# A nanobody against a bacterial DUF1904 domain-containing protein

The nanobody covered a stretch of helices and neighbouring loops on its target, a bacterial DUF1904 domain-containing protein. This surface mixed small polar side chains, charged groups and hydrophobic patches. All structures and binding effects described here were computed, and none was measured.

Target sequence: MPHLRFRAVEAHIVESLVPTLLNELSSLLSTARNAFTFELINTQYFAEGGVYPMVEVLWFGREQQTQDQIAQVITDQIRQLLGADSHLAVVFIPLQRTAYYLDGQHF

Starting nanobody: QVQLVESGGGSVQPGESLRLSCQASGRLSDLNNVAWYRQAPGKQRELVARILSSGRAFYGDSAWGRFTISRDNTRNTVYLQMTSLNVEDTAVYYCNGKQVDVDYFGEPKEYWGRGTQVTVSS

Structure prediction before any mutation:
């Protein structure tokens, strides 16, 4: 179920991230690989000081340590492609199981 | 079903080292991740270290810089190398393994070892 939404990142960067993110995040979360989705959201930005990548993680939430570890994986992998000093944000959006329906049935 | 068996615990003096082992009864590669936890008397169980199938490791605050987690899939064993031990490291150390459930509605399967005692005293 984790859904990752990328903003302010080029498509080829997301394509490069998917295999390695899928491997490590499915290992960390012990979640089936086919439960993950990766989306690129194209938007216009009206920001002073530039734009940096943002990754939104929609998930059922777990303990803080696991959340910190996911953020570390995503940050490290993006920095491997964009540079060790790259700025980026990772934002977690916890969902309730009973608010998520798959084929008409909630979790 | 996977069994996890810890070994390598014992009594040591402050500043000494120990290496803990966690041997899996099945293939270690079938586990999504393996972790070491510890629990001291009167305290909650805390994460010491976690290792992913990729070999990426995470460390709890108490272990950072002093402990190293590693895995050997050919021996089906995960190790915790502990150095610069102090009395606050006295605890029962538990091996934990998680395995993915193939069903979207299922929770991961979770396995715990029985624990191995580490005692640090002068």
């Amino acid at each position: 179920m984790p859904h990752l939404r990328f903003r302010a990142v080029e498509a080829h960067i997301v394509e490069s991230l998917v295999p390695t993110l899928l491997n490590e995040l499915s290992s960390l979360l012990s979640t089936a690989r086919n439960a993950f989705t990766f989306e690129l959201i194209n938007t216009q930005y009206f920001a002073e000081g530039g734009v940096y990548p943002m990754v939104e993680v929609l998930w059922f939430g777990r303990e803080q340590q696991t959340q910190d570890q996911i953020a570390q994986v995503i940050t490290d992998q993006i920095r491997q492609l964009l540079g060790a000093d790259s700025h980026l944000a990772v934002v977690f959006i916890p969902l309730q199981r009973t608010a998520y329906y798959l084929d008409g049935q909630h979790f | 079903q996977v069994q996890l068996v810890e070994s390598g615990g014992g009594s040591v003096q402050p500043g000494e080292s120990l290496r803990l082992s966690c041997q899996a009864s099945g293939r270690l590669s079938d586990l999504n991740n393996v972790a070491w936890y510890r629990q001291a008397p009167g305290k909650q169980r805390e994460l010491v270290a976690r290792i992913l199938s990729s070999g990426r490791a995470f460390y709890g605050d108490s272990a950072w810089g002093r402990f190293t987690i590693s895995r050997d899939n050919t021996r089906n064993t995960v190790y915790l190398q502990m150095t610069s031990l102090n009395v606050e490291d006295t605890a029962v150390y538990y091996c934990n393994g998680k395995q993915v459930d193939v069903d979207y509605f299922g929770e991961p399967k979770e396995y715990w070892g029985r624990g191995t005692q580490v005692t640090v005293s002068s």

Numbering runs sequentially along each chain, without an antibody scheme. Each mutant was made from, and compared with, the best design so far, called the incumbent. All replacements were in the binder.

## N to D at position 32, V to A at position 100

These replacements, in CDR1 and CDR3, were predicted to strengthen binding, and the mutant became the incumbent. Binder D32 kept its backbone hydrogen bond to target S27 and its packing against S27 and S30, but lost the bond to the S26 backbone. The smaller binder A100 still touched target S30 and T31, though not A32. These losses did not explain the gain.

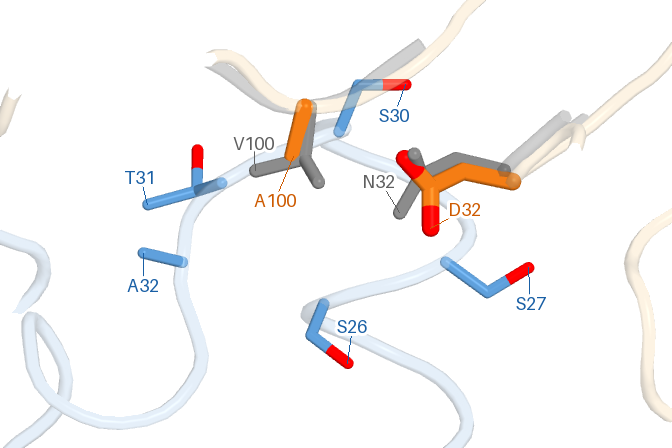
N to D at position 32 and V to A at position 100 near target S27, S30 and T31, with old side chains gray, new ones orange and target residues blue. Each close-up shows one of several predicted models, with close polar atoms joined by dashes; the description keeps to bonds found in a majority of the models.

## S to T at position 53, Y to P at position 104

This mutant came out ahead in the prediction and was carried forward. In CDR2, T53 retained a hydroxyl and the hydrogen bonds to target S27. In CDR3, Y104 had rested against target A35, L102 and F107, whereas proline only grazed A32, N34 and A35. Binder F58 also lost touch with target Q72. Proline may have helped by stiffening the loop, but neither replacement was tested alone.

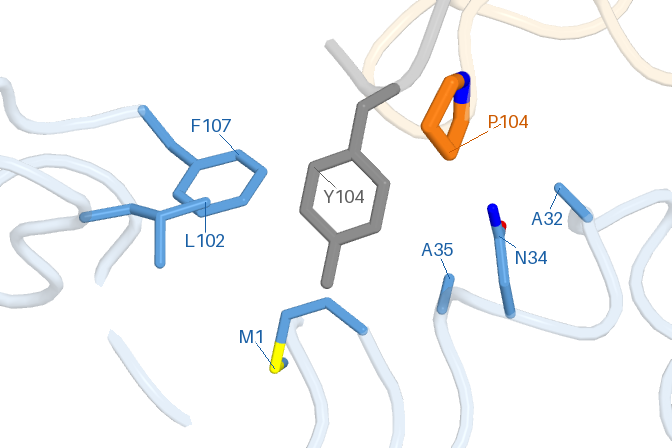
Y to P at position 104, with target A32, N34, A35, L102 and F107.

## D to N at position 32, A to N at position 100

The pair was predicted to weaken binding, so the incumbent stayed. Binder N32 recovered its hydrogen bond to the target S26 backbone, and N100 touched target S30 and T31 as alanine had. The contacts left the decline unexplained: an extra hydrogen bond was no guarantee of a better prediction.

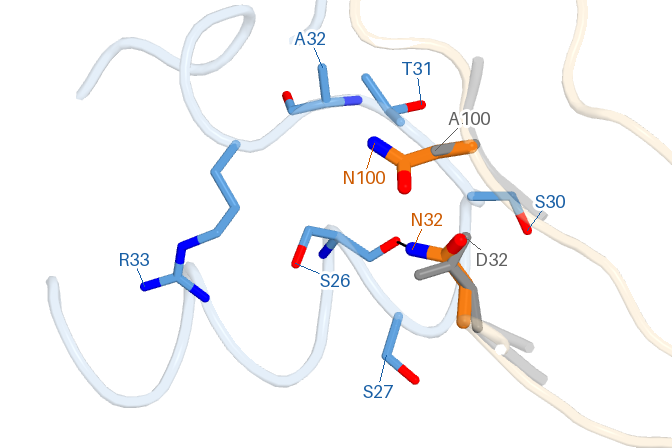
D to N at position 32 and A to N at position 100, with target S26, S27, S30 and T31.

## L to F at position 52, K to Y at position 98

This mutant was expected to be a much weaker binder and was dropped. It could not be placed reliably on the target, so its contacts were unknown. In CDR2, L52 had nestled against target E24, S27 and L28, where a rigid ring may not have fitted. Removing CDR3's K98, which had faced the like charge of target R62, did not rescue the pair.

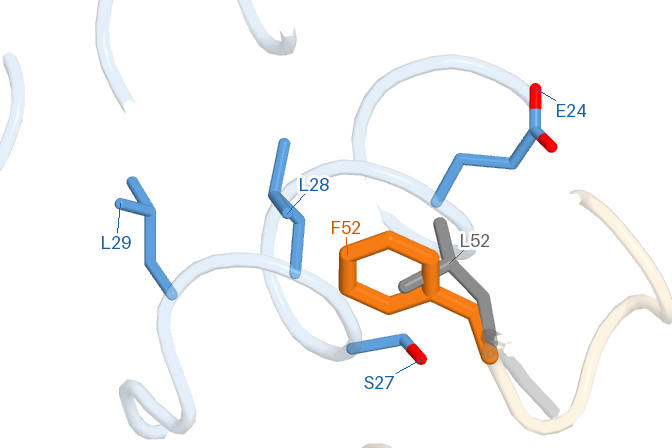
L to F at position 52, overlaid on the incumbent's pose beside target E24, S27 and L28.

## S to Q at position 54, F to A at position 58

These CDR2 replacements were predicted to diminish binding sharply and were discarded. No trustworthy pose emerged. Binder S54 had hydrogen-bonded to target E24, while F58 had covered target L28, Q69 and V73. Alanine probably left that patch bare, and glutamine may have been too long for the serine's bond.

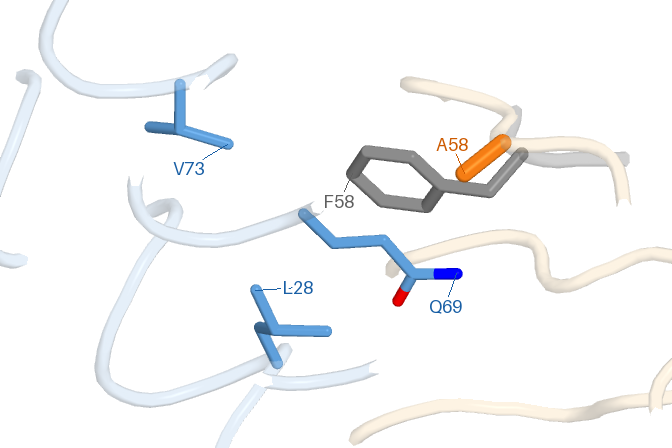
F to A at position 58, with target L28, Q69 and V73.

## Q to K at position 99, V to E at position 102, E to D at position 107, P to F at position 108

Together, these CDR3 replacements were predicted to boost binding, giving a new incumbent. Binder position 99 still only brushed target S30, position 102 still had no lasting contact, and D107 preserved the salt bridge to target R97.

Binder F108 kept proline's contact with target S30 and also reached R62, whose flat, charged tip can pair well with an aromatic ring. Binder F105 gained packing against target Q105 and H106, while A100 lost target S30. The added packing was a plausible cause, though no replacement was isolated.

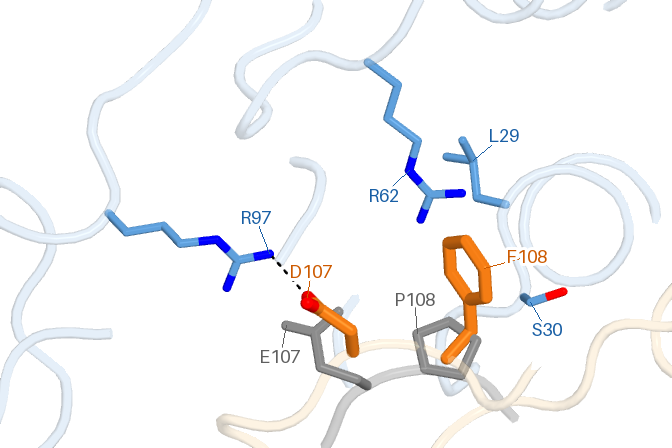
P to F at position 108 and E to D at position 107, with target S30, R62 and R97.

## R to P at position 56, F to S at position 105

The mutant came out far behind in the prediction and was set aside. In CDR2, R56 had formed salt bridges with target E24 and D76 and lain against V73; uncharged proline merely skimmed E24. Binder F105 had contacted target L102, Q105, H106 and F107, but serine reached only F107. Binder T53 also lost its bonds to target S27. New polar contacts elsewhere, including binder R50 with target E63, apparently did not compensate.

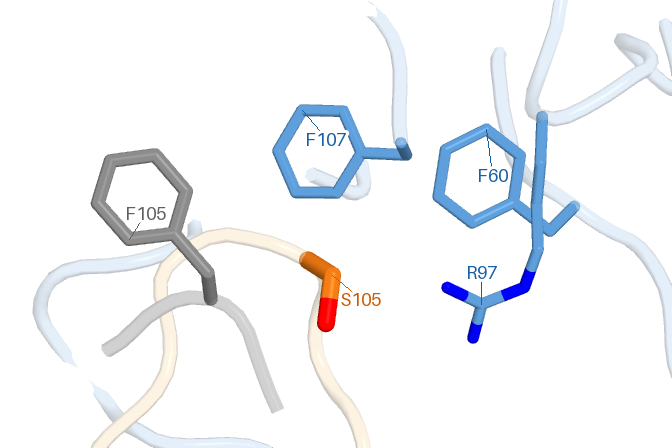
F to S at position 105, with the old binder overlaid on the new pose near target F60, R97 and F107.

## T to K at position 53, F to V at position 58

A much weaker binder was expected from this pair, and the incumbent remained. Binder K53 kept only the backbone hydrogen bond to target S27. Binder V58 touched just target Q69, where phenylalanine had also spanned L28, Q72 and V73. Framework L47 lost its packing on target Q65, and binder S54 on E24. Valine was hydrophobic but probably too short.

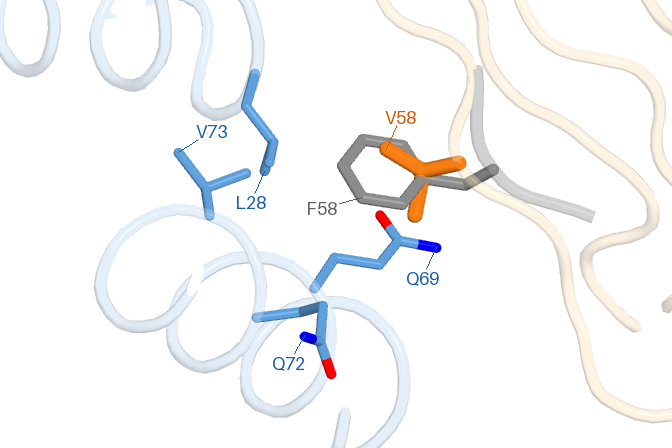
F to V at position 58, with target L28, Q69, Q72 and V73.

## N to T at position 33, T to H at position 53, S to K at position 54, F to L at position 105

This combination was predicted to weaken binding greatly and was not kept. In CDR1, N33 had hydrogen-bonded to target S30 and the backbone of S27 and L28; threonine made only glancing contact. Binder H53 lost the side-chain bond to target S27, K54 left target E24 despite its opposite charge, and L105 lost target H106. Binder R50 gained target E63 and T66, but dismantling the hydrogen-bond network probably cost more.

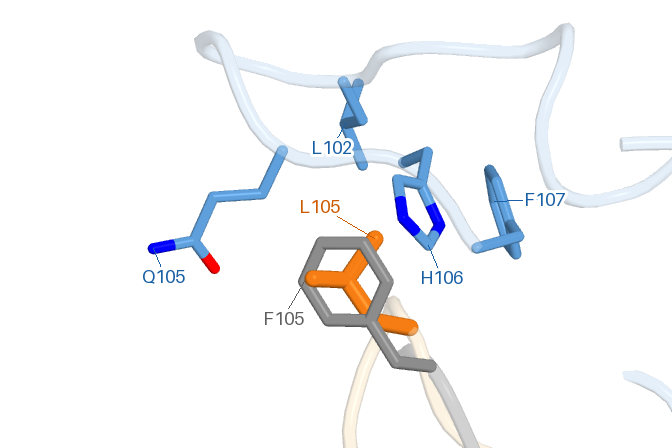
F to L at position 105, with target L102, Q105, H106 and F107.

## R to E at position 56, A to T at position 100

The prediction put this mutant far behind, and it was abandoned. Its placement on the target was uncertain. Glutamate would have brought negative charge toward target E24 and D76, the arginine's former partners, making repulsion a likely cause. Binder A100 had touched only target T31, and the effect of threonine there could not be separated.

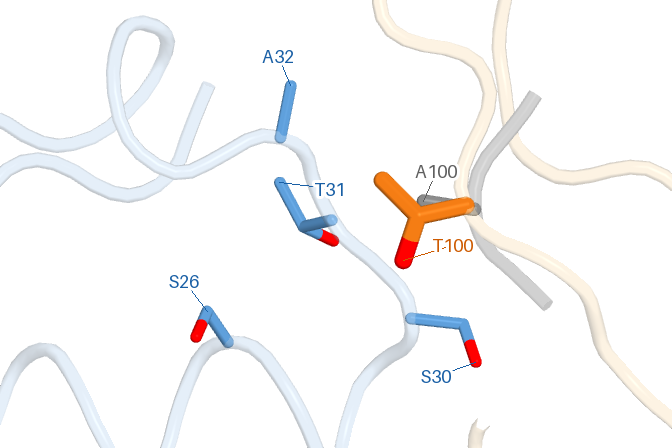
A to T at position 100, with target S26, S30, T31 and A32.

## F to M at position 58, F to L at position 105

These replacements were predicted to diminish binding, leaving the incumbent in place. Binder M58 held target Q69 and V73 but lost L28 and Q72. Binder L105 held target L102 and F107 but lost Q105 and H106. Although binder R50 and T53 picked up some packing, the new side chains seemed poor substitutes for broad, flat rings.

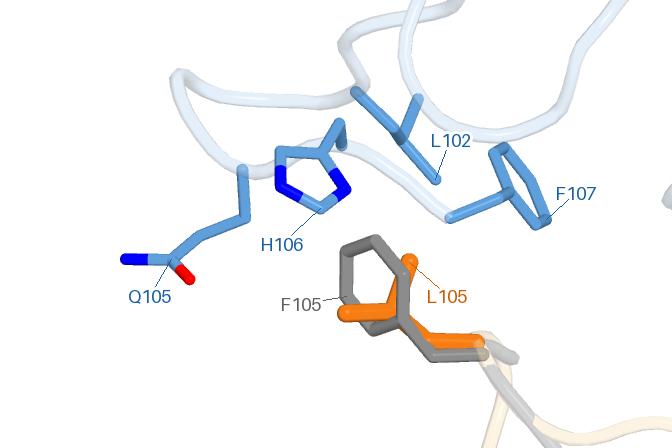
F to L at position 105, beside target L102, Q105, H106 and F107.

## L to F at position 52, R to F at position 56

This mutant was expected to be a far weaker binder and was rejected. It had no dependable pose. Phenylalanine at binder position 56 could not form the salt bridges to target E24 and D76, and the ring at position 52 may again have crowded target S27 and L28.

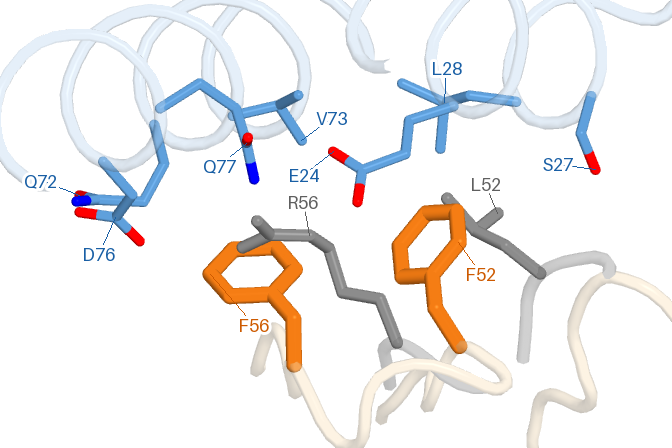
R to F at position 56 and L to F at position 52, with target E24, S27, L28, V73 and D76.

## L to Y at position 52, S to N at position 54

Binding was predicted to weaken markedly, so the incumbent was retained. Again the binder could not be positioned with confidence. Tyrosine may have been too bulky for leucine's site by target L28, and asparagine may have disturbed serine's bond to target E24.

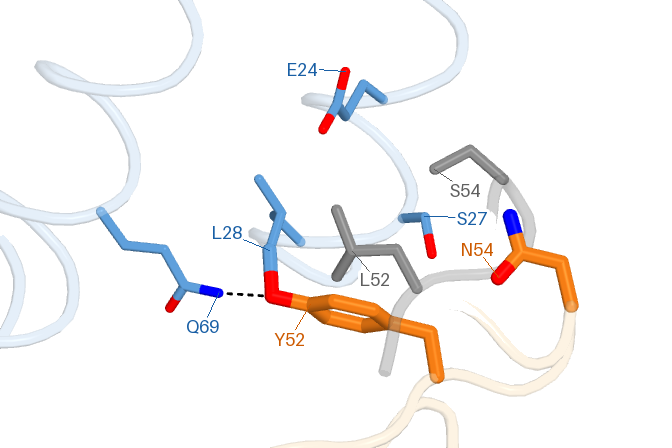
L to Y at position 52 and S to N at position 54, with target E24, S27 and L28.

## R to Y at position 50, T to R at position 53, S to Y at position 54, F to E at position 108

This set came out far behind in the prediction and went no further. No convincing complex was obtained. The replaced CDR2 side chains at positions 50, 53 and 54 had hydrogen-bonded to target Q69, S27 and E24, respectively, and bulkier ones probably disrupted that arrangement. Binder E108 offered a charge complementary to target R62, but did not save the mutant.

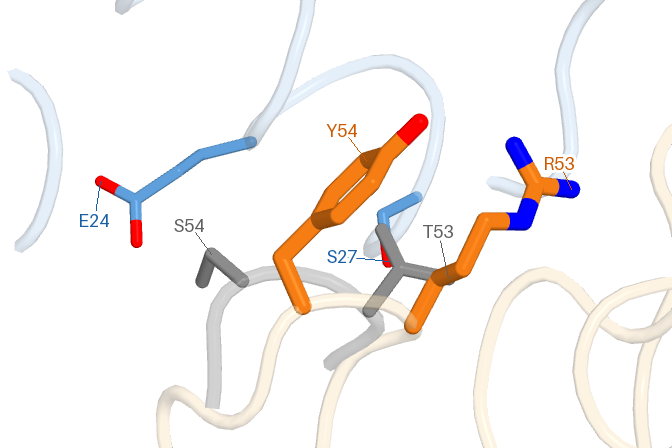
S to Y at position 54 and T to R at position 53, overlaid on the incumbent's pose beside target E24 and S27.

## R to H at position 50, F to Q at position 108

The pair was predicted to diminish binding substantially and was not adopted. Binder H50 still hydrogen-bonded to target Q69, while Q108 kept target S30 but lost R62. Binder F58 lost target V73, and binder F105 lost target Q105 and H106. Although binder A100 regained target S30, thinner aromatic packing may have explained the drop.

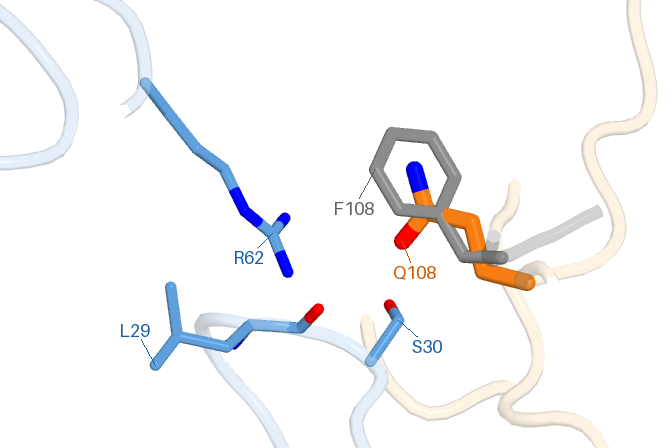
F to Q at position 108, with target L29, S30 and R62.

## R to Y at position 56, F to R at position 105, F to P at position 108, K to I at position 109

This mutant was expected to be a weaker binder, and the incumbent held. Binder Y56 still packed against target E24 and V73 but traded salt bridges for hydrogen bonds to Q72 and D76. Binder R105 hydrogen-bonded to target R97 and the H106 backbone and kept F107, but lost the packing on L102, Q105 and H106. Binder P108 touched target S30 and R62, position 109 stayed clear of the target, and S54 lost its packing on target E24. The new bonds apparently fell short of replacing the lost charge pairing and packing.

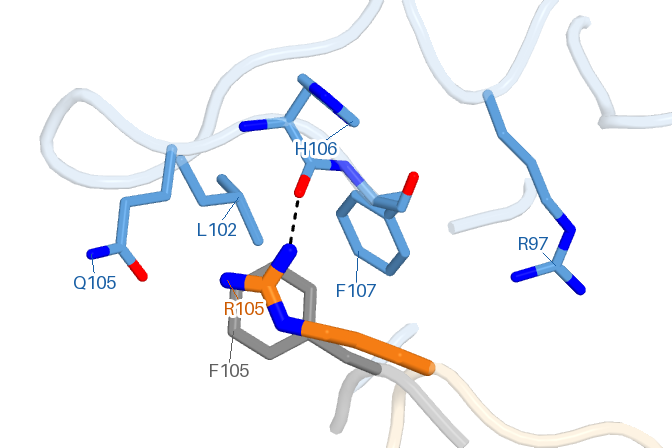
F to R at position 105, with target R97, L102, Q105, H106 and F107.

## The best design

The best design arose from the mutant with replacements at positions 99, 102, 107 and 108, and retained the earlier ones at 32, 53, 100 and 104. It was predicted to bind far more strongly than the starting nanobody, with a confidently modelled interface.

Final nanobody: QVQLVESGGGSVQPGESLRLSCQASGRLSDLDNVAWYRQAPGKQRELVARILTSGRAFYGDSAWGRFTISRDNTRNTVYLQMTSLNVEDTAVYYCNGKKADEDPFGDFKEYWGRGTQVTVSS

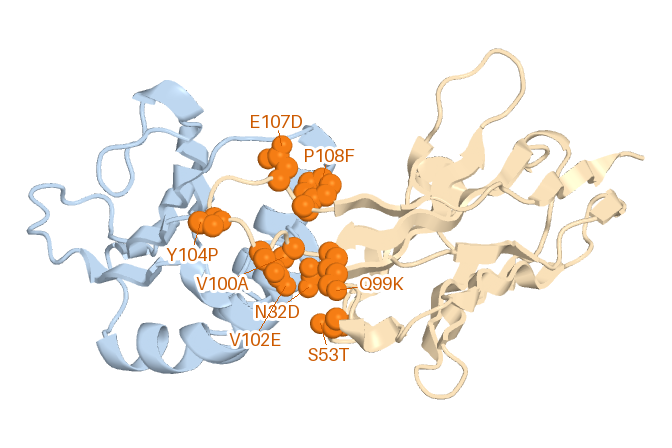
The final complex, with the target pale blue, the binder pale orange and side chains that differ from the start as orange spheres.

## What the predictions favored

Because replacements always came in groups, these preferences were inferences. In CDR2, the predictions favored leucine at position 52 against target L28, small hydroxyl side chains at 53 and 54 for target S27 and E24, arginine at 56 for target E24 and D76, and phenylalanine at 58 across target L28, Q69, Q72 and V73. Binder R50 added a bond to target Q69, and in CDR1, D32 and N33 held the target stretch from S27 to S30.

In CDR3, they favored a small residue at position 100, phenylalanine at 105 against target L102 and Q105 to F107, an acid at 107 for target R97, and phenylalanine at 108 beside target S30 and R62. They argued against rings at binder position 52, larger side chains at 53 and 54, loss of positive charge at 56, and giving up the rings at 58 and 105.